Biochemist: The target is a helix-turn-helix protein from Sphingobacteriaceae, possibly just one domain of it: MAKKEKKEPIYRIGAILAEQGVKKEVFAGLVGVNSGTVSEWINHKGYPEASRLPKIAEVLNVNRQLLLIETKPKEGKSPAQIKTEEKETR

The starting binder is an antibody Fv, numbered sequentially along each chain: VH: QVQLQESGPGLVKPSETLSLTCTVSGFSISKTSWSWIRQPPGKGLEWIGYITNSGKTNFHSPLKSRVTISVDTSKNQFSLKLSSVTAADTAVYYCAKAEIYEIIAGRKLVPFDYWGQGTLVTVSS VL: DIQMTQSPSSLSASVGDRVTITCRASENINNFLAWYQQKQGKAPKLLLYAVSVLADGVPSRFSGSGSGTDYTLTISSLQPEDFATYFCQHSYTNQLTFGQGTKLEIK

This is the structural model for those sequences.
């Protein structure tokens, strides 16, 4: 296979599979992809197409947002929030 | 190696209870799920029901009121009782190991990976 | 209940032929499907599950594909030992059902 660079982790599919005890090949079969494709997702060397996320969430029995690695916004405010506050504090 | 063997009477009178035992060797019966499947002569396969390692049962709806499946862990056996039999219950009866993958809530992938050799039960007066 | 309909009901083929058997579900079964081989007078044997996953010890000439309501079992190069009846089975609901079977005869 062609060498692939590691990508930023976005999806927690591998963690969910491990929590549920589901074999990679069974998950691949239920989603309708090759096991190699699932390996890329788990190892952060590729992302599922967005159109597959509803099926992936259904197979894993999770809400779609639970497929994403949870992050918190950095402390601070969006540009819009800063602009609004600047008006108020003049 | 995992092996399953059905045993029980081959002839049952109408209205009586069909009773079969499956003896499991090479695998602990308490570690997975077990199923009965039947095949009328010259016809296809009909799933009867299974029992899980936690004792939960699931039965084919048309048969549910007449079916009992139970486990005897001390003998490494599980059994089928089918009450009030008629000629329509004449079939080869198989016991099988059910490998249950519960992936979606309420949805299970249930392949039957090991089967007994089958035993013919004839319902006749 | 979800009905599973196989086609053809029977077929004849020669050693070396590519054979395809189809299984159609009356409702979407979302790849919760297995295939079995049953030789005359013997118990069924698991071939494939989750559509495409080969069971242990099953030769690679067997493969499975499909999605939704339509699924296919393929034997890429038929061997004499493949003479048998083939069944599909779903488990997407709590009412497991098998297809009616496809009898494969070798010419």
């Amino acid at each position: 296979m062609a060498k692939k660079e590691k990508k930023e982790p976005i999806y927690r599919i591998g963690a969910i599979l491990a929590e549920q005890g589901v074999k990679k090949e069974v998950f691949a079969g239920l989603v309708g992809v090759n096991s190699g494709t699932v390996s890329e997702w788990i190892n952060h060397k590729g992302y599922p197409e967005a159109s597959r996320l509803p099926k992936i969430a259904e197979v894993l029995n999770v809400n779609r947002q639970l497929l994403l690695i949870e992050t918190k916004p950095k402390e601070g405010k969006s540009p819009a929030q800063i602009k609004t506050e600047e008006k108020e504090t003049r | 190696q995992v092996q399953l063997q059905e045993s029980g009477p081959g002839l049952v009178k109408p209205s009586e209870t069909l009773s079969l035992t499956c003896t499991v060797s090479g695998f602990s019966i308490s570690k997975t799920s077990w199923s009965w499947i039947r095949q009328p002569p010259g016809k296809g396969l009909e799933w009867i029901g299974y029992i899980t390692n936690s004792g939960k049962t699931n039965f084919h709806s048309p048969l549910k009121s007449r079916v009992t499946i139970s486990v005897d862990t001390s003998k490494n056996q599980f059994s089928l009782k089918l009450s009030s039999v008629t000629a329509a219950d004449t079939a080869v009866y198989y016991c099988a190991k059910a490998e249950i993958y519960e992936i979606i809530a309420g949805r299970k992938l249930v392949p039957f990976d090991y089967w007994g050799q089958g035993t013919l039960v004839t319902v006749s007066s | 209940d979800i009905q599973m309909t196989q086609s053809p009901s029977s077929l004849s083929a020669s050693v070396g032929d590519r054979v395809t058997i189809t299984c159609r579900a009356s409702e979407n079964i979302n790849n919760f499907l297995a295939w079995y081989q049953q030789k005359q007078g013997k118990a069924p044997k698991l071939l494939l599950y989750a559509v495409s996953v080969l069971a242990d010890g099953v030769p690679s000439r067997f493969s499975g594909s499909g999605s939704g309501t339509d699924y296919t079992l393929t034997i890429s190069s038929l061997q004499p030992e493949d003479f048998a009846t083939y069944f599909c089975q779903h488990s997407y609901t709590n009412q497991l059902t098998f297809g009616q079977g496809t009898k494969l005869e070798i010419k």

How does it sit?

Structural biologist: All the structures and binding outcomes here come from computation, not measurement. The antibody covers a hydrophobic patch formed by target Val22, Val26, Leu30 and Val59. From CDR-H3, heavy Tyr101, Ile103 and Ile104 lie across it. Light Phe32 rests on target Leu30, and light Ala50 fits against target Val26, Gly29 and Leu30. In CDR-L1, light Asn31 hydrogen-bonds to the target backbone at Gly29 and Leu30, and light Asn30 to target Lys55.

Biochemist: What does light N31H/Y49L do?

Structural biologist: Computed binding goes down sharply, so the starting design remains the incumbent. The mutant cannot be placed reliably. Histidine may not reproduce light Asn31's hydrogen bonds, though the mutation of framework Tyr49, which grazes target Val26, could contribute.

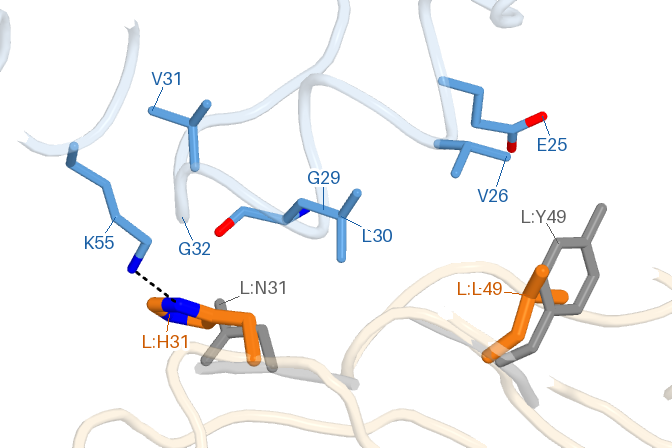
Light N31H/Y49L, with old side chains gray, new ones orange, and target residues, including Val26, Gly29 and Leu30, blue. Throughout, dashed lines are the polar contacts of just the one model drawn; only those that persist from model to model count as bonds in the text.

Biochemist: And heavy I103L/L109P with light N31Y?

Structural biologist: The calculation strongly disfavors it, and no dependable arrangement emerges. A bulky ring replaces light Asn31's amide, leucine reshapes heavy Ile103's hydrophobic contact, and proline constrains CDR-H3 near target Val26. Any of these could be responsible.

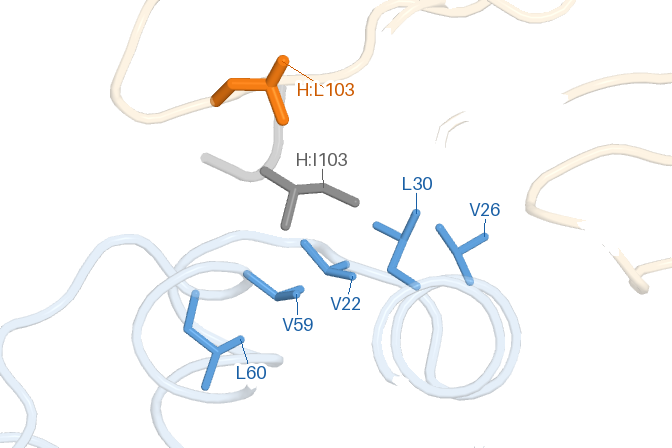
Heavy I103L, overlaid on the incumbent's pose, with target Val22, Leu30 and Val59.

Biochemist: What about light N30W/N31M/A50D?

Structural biologist: Computed binding falls steeply, with the binder's position uncertain. Both hydrogen-bonding asparagines are gone, and aspartate would put a charge against target Val26 and Leu30, where shedding water is probably costly.

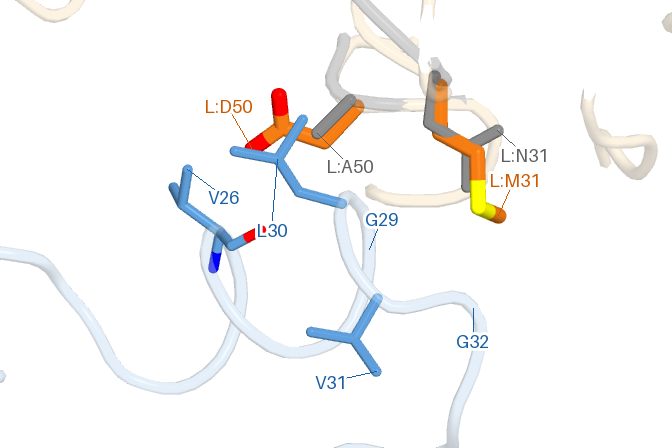
Light N31M/A50D, superimposed on the incumbent's pose, beside target Val26, Gly29 and Leu30.

Biochemist: Heavy Y101F/I104N with light A50I?

Structural biologist: That is also heavily disfavored by the calculation. Without a trustworthy pose, I can only infer that isoleucine crowds light Ala50's snug site, or that polar asparagine poorly replaces heavy Ile104 against target Glu58 and Val59.

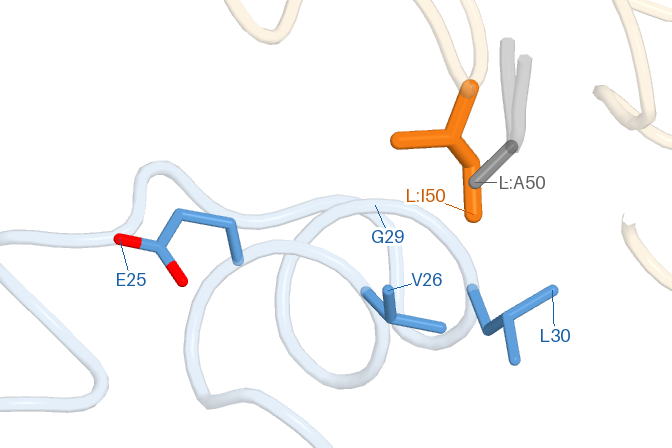
Light A50I with target Glu25, Val26, Gly29 and Leu30.

Biochemist: How does heavy I100S/I103N with light F32Y fare?

Structural biologist: Computed binding goes up, making this the incumbent. Heavy residue 103 leaves the hydrophobic patch for target Asn61, a plausible partner for its new amide, while heavy residue 100 has no lasting contact either way. Light Tyr32 keeps a ring on target Leu30. Light Asn30's backbone now bonds to target Lys55, and heavy Ile104 leaves target Glu58. No single mutation can take the credit.

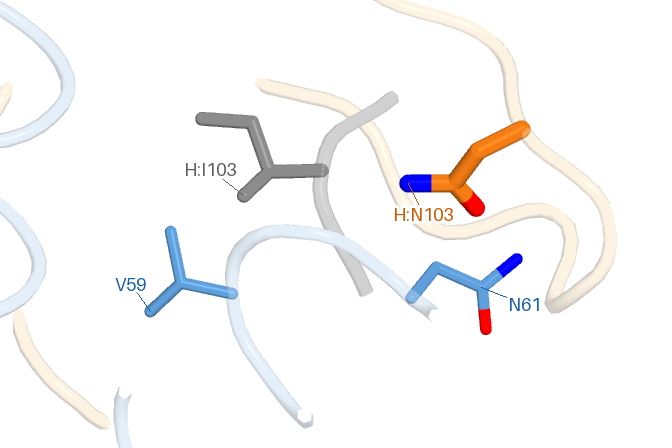
Heavy I103N near target Val59 and Asn61, with the old binder overlaid on the new pose.

Biochemist: From there, heavy A98D/Y101A with light Y92W?

Structural biologist: The calculation disfavors it. Alanine loses heavy Tyr101's contact with target Val22, and heavy residue 98 stays off the target. In CDR-L3, tryptophan lies against target Glu58 without light Tyr92's hydrogen bond. Light Tyr32 gains a bond to target Val59's backbone, but light Asn30 loses its bond to target Lys55.

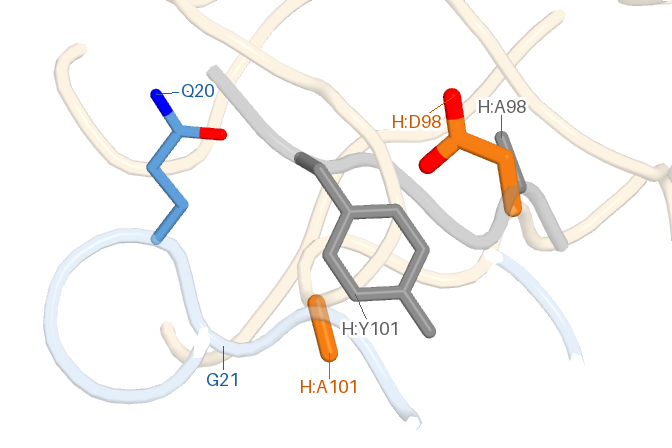
Heavy A98D/Y101A with target Gln20 and Gly21, the old binder superimposed on the new pose.

Biochemist: And heavy Y101A/I104L with light Y92W?

Structural biologist: Computed binding is essentially unchanged, so the incumbent stays. Heavy Ile104 only skims target Asn61, whereas leucine reaches target Val22, perhaps compensating for the missing heavy Tyr101. Light Trp92 merely brushes target Glu58.

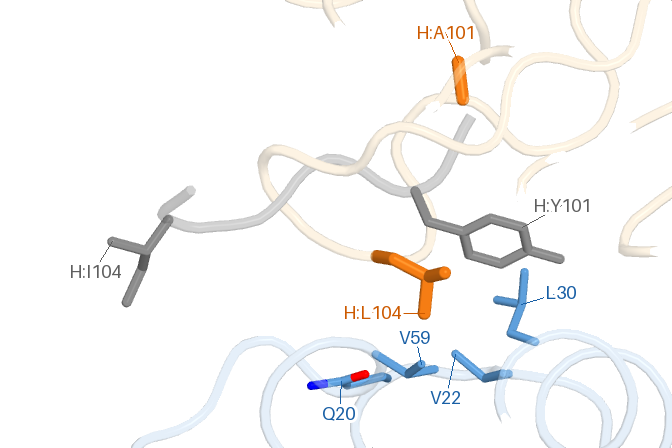
Heavy Y101A/I104L with target Val22, Leu30 and Val59, the old binder placed on the new pose.

Biochemist: What happens with heavy Y101P/N103V?

Structural biologist: This mutant is favored by the calculation and becomes the incumbent. The old residues touch target Val22 and Asn61 respectively, yet neither replacement holds a contact, so contacts don't explain the gain. Proline might bias the loop toward a useful shape.

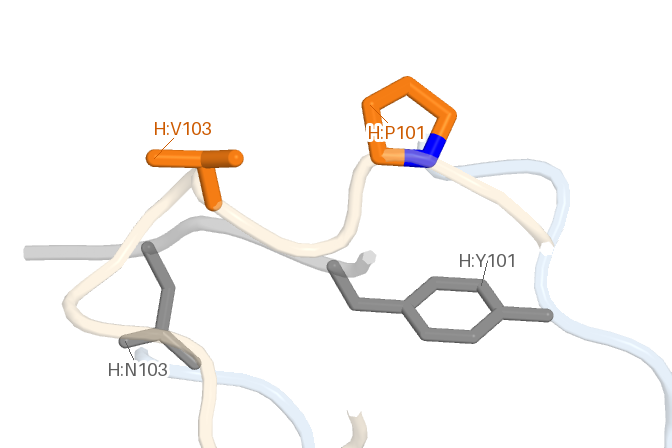
Heavy Y101P/N103V, the old binder overlaid on the new pose, with no target residue close enough to draw.

Biochemist: Heavy E102G with light N31T/Y92F?

Structural biologist: Computed binding drops a long way, and the pose becomes unreliable. Shorter, branched threonine may miss light Asn31's bond to target Gly29's backbone. Heavy Glu102 and light Tyr92 have little or no target contact to lose, but their mutations could still matter.

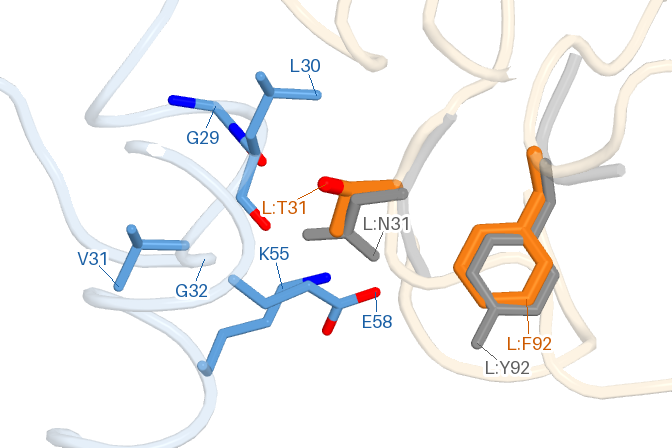
Light N31T/Y92F, laid onto the incumbent's pose, with target Gly29, Leu30 and Glu58.

Biochemist: What of heavy E102Y with light N30R/Y32F?

Structural biologist: It is disfavored by the calculation, despite attractive contacts. Heavy Tyr102 newly reaches target Val22 and Val26, and light Phe32 stays on target Leu30. Light Arg30 forms a salt bridge with target Glu58 in place of the backbone bond to target Lys55. That exchange may be a poor one, since exposed salt bridges often contribute little.

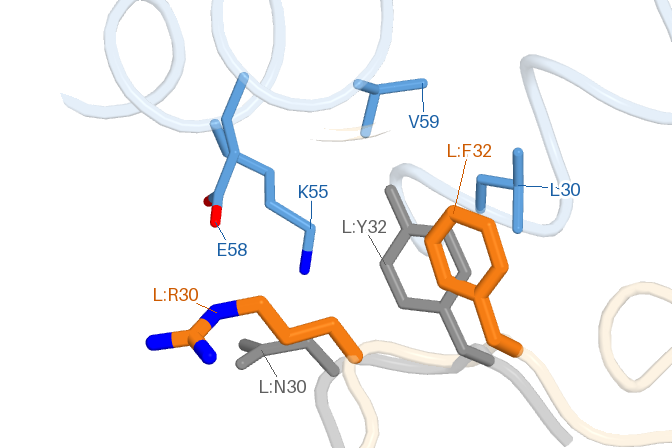
Light N30R/Y32F with target Leu30, Lys55, Glu58 and Val59.

Biochemist: Heavy L109I with light V51L/V53N?

Structural biologist: Computed binding goes down. In CDR-L2, light Asn53 adds a hydrogen bond to target Glu25's backbone, and light residue 51 still only grazes target Gly29. However, heavy residue 109 loses target Leu30 and light Ala50 loses target Gly29, so lost packing may outweigh polar gains.

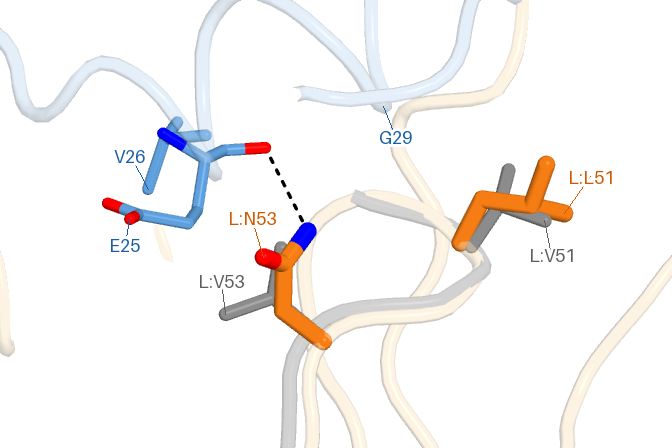
Light V51L/V53N beside target Glu25, Val26 and Gly29.

Biochemist: And heavy P111G alone?

Structural biologist: The calculation favors it, and it is carried forward. Neither proline nor glycine holds a target contact, but heavy Arg107 now hydrogen-bonds to target Gln20 and lies against target Val22 and Leu60. Glycine's backbone freedom probably lets CDR-H3 settle differently.

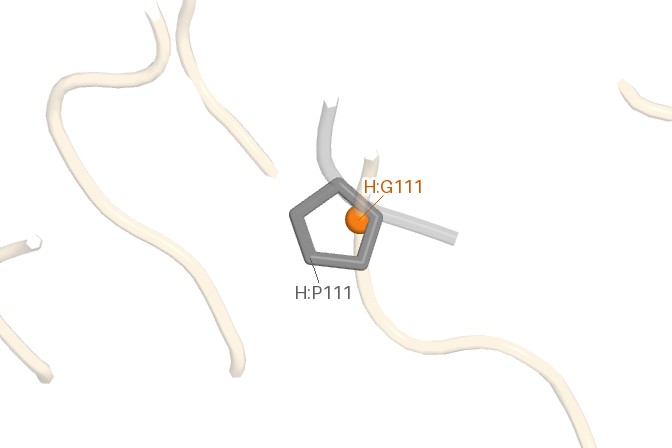
Heavy P111G, with no target residue near enough to show.

Biochemist: What about heavy A98D/V103N with light Y92W?

Structural biologist: Computed binding rises, giving a new incumbent. Heavy residue 103 gives up a contact with target Gln20, and heavy Asp98 makes no steady contact. Light Trp92 stays against target Glu58 without tyrosine's hydrogen bond, while that carboxylate gains a hydrogen bond from light Tyr32 and a salt bridge with heavy Lys108. Heavy A98D and light Y92W also appear in an earlier disfavored mutant, so context seems to matter.

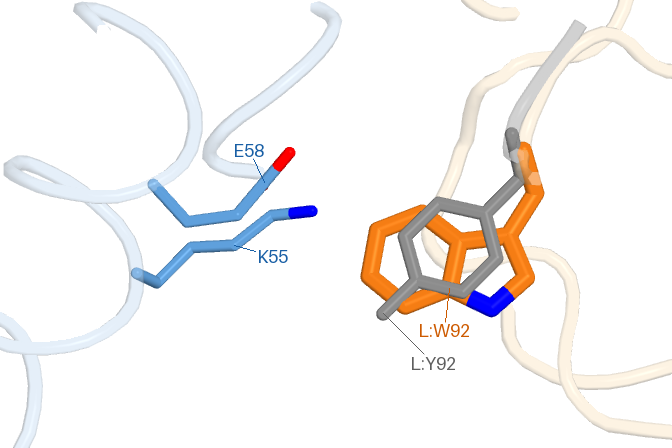
Light Y92W with target Lys55 and Glu58.

Biochemist: Heavy N103I with light Y32F/W92Y?

Structural biologist: The calculation disfavors that. Light Tyr92 regains its bond to target Glu58, but light Phe32 lacks the hydroxyl for its own. Heavy Ile103 meets target Gln20 as heavy Ala105 leaves it, and heavy Arg107 loses target Val59 and Leu60. Either chain's losses might explain the decline.

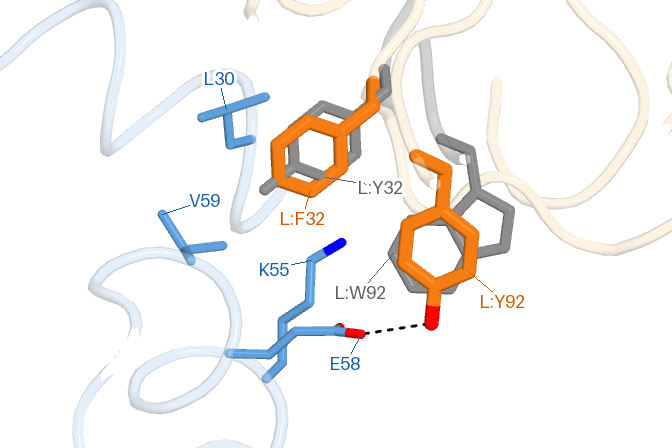
Light Y32F/W92Y near target Leu30, Glu58 and Val59.

Biochemist: How about light N30V/V53L?

Structural biologist: Computed binding goes down substantially, and the binder shifts. Light residue 30 trades its backbone bond to target Lys55 for contact with target Glu58 and Val59. Light Leu53 only brushes target Glu25 and Val26, where valine sits closely. CDR-H3 loses its hydrogen bonds to target Gln20 and Asn61, suggesting these light positions help align the whole interface.

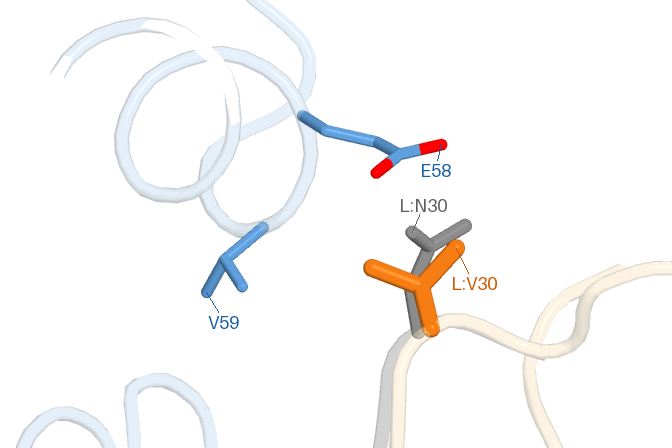
Light N30V with target Glu58 and Val59, the old binder overlaid on the new pose.

Biochemist: Which design is best overall?

Structural biologist: The one carrying heavy A98D/I100S/Y101P/I103N/P111G and light F32Y/Y92W. Its computed binding is far better than the start's, and its interface is confidently predicted: VH: QVQLQESGPGLVKPSETLSLTCTVSGFSISKTSWSWIRQPPGKGLEWIGYITNSGKTNFHSPLKSRVTISVDTSKNQFSLKLSSVTAADTAVYYCAKDESPENIAGRKLVGFDYWGQGTLVTVSS VL: DIQMTQSPSSLSASVGDRVTITCRASENINNYLAWYQQKQGKAPKLLLYAVSVLADGVPSRFSGSGSGTDYTLTISSLQPEDFATYFCQHSWTNQLTFGQGTKLEIK

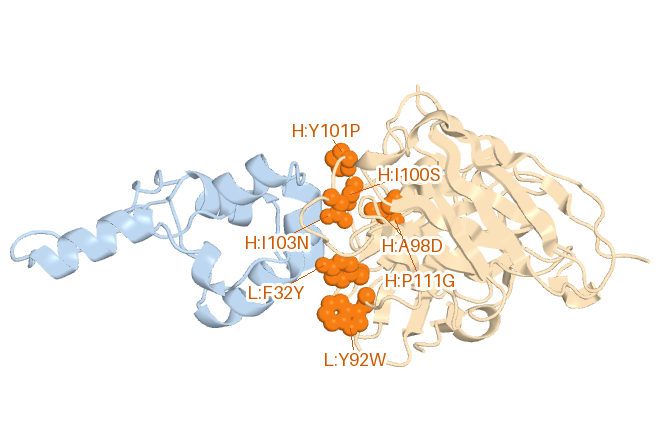
The final complex, with the target pale blue, the binder pale orange, and side chains that differ from the start as orange spheres.

Biochemist: So what does this target want from a binder?

Structural biologist: The predictions favor a close fit around target Val26, Gly29 and Leu30: small light Ala50, compact light Val53, and light Asn31's amide bonding to the target backbone, with light Asn30's backbone holding target Lys55. They favor surrounding target Glu58 with light Tyr32's hydroxyl, light Trp92's ring and heavy Lys108's positive charge. In CDR-H3, flexible heavy Gly111 apparently lets long heavy Arg107 cover target Val22, Val59 and Leu60 while bonding to target Gln20, and the backbone of heavy Ala105 and Gly106 bonds to target Asn61.

They argue against replacing either light asparagine, enlarging light Ala50 or Val53, or removing light Tyr32's hydroxyl, although each warning rests on combined mutations.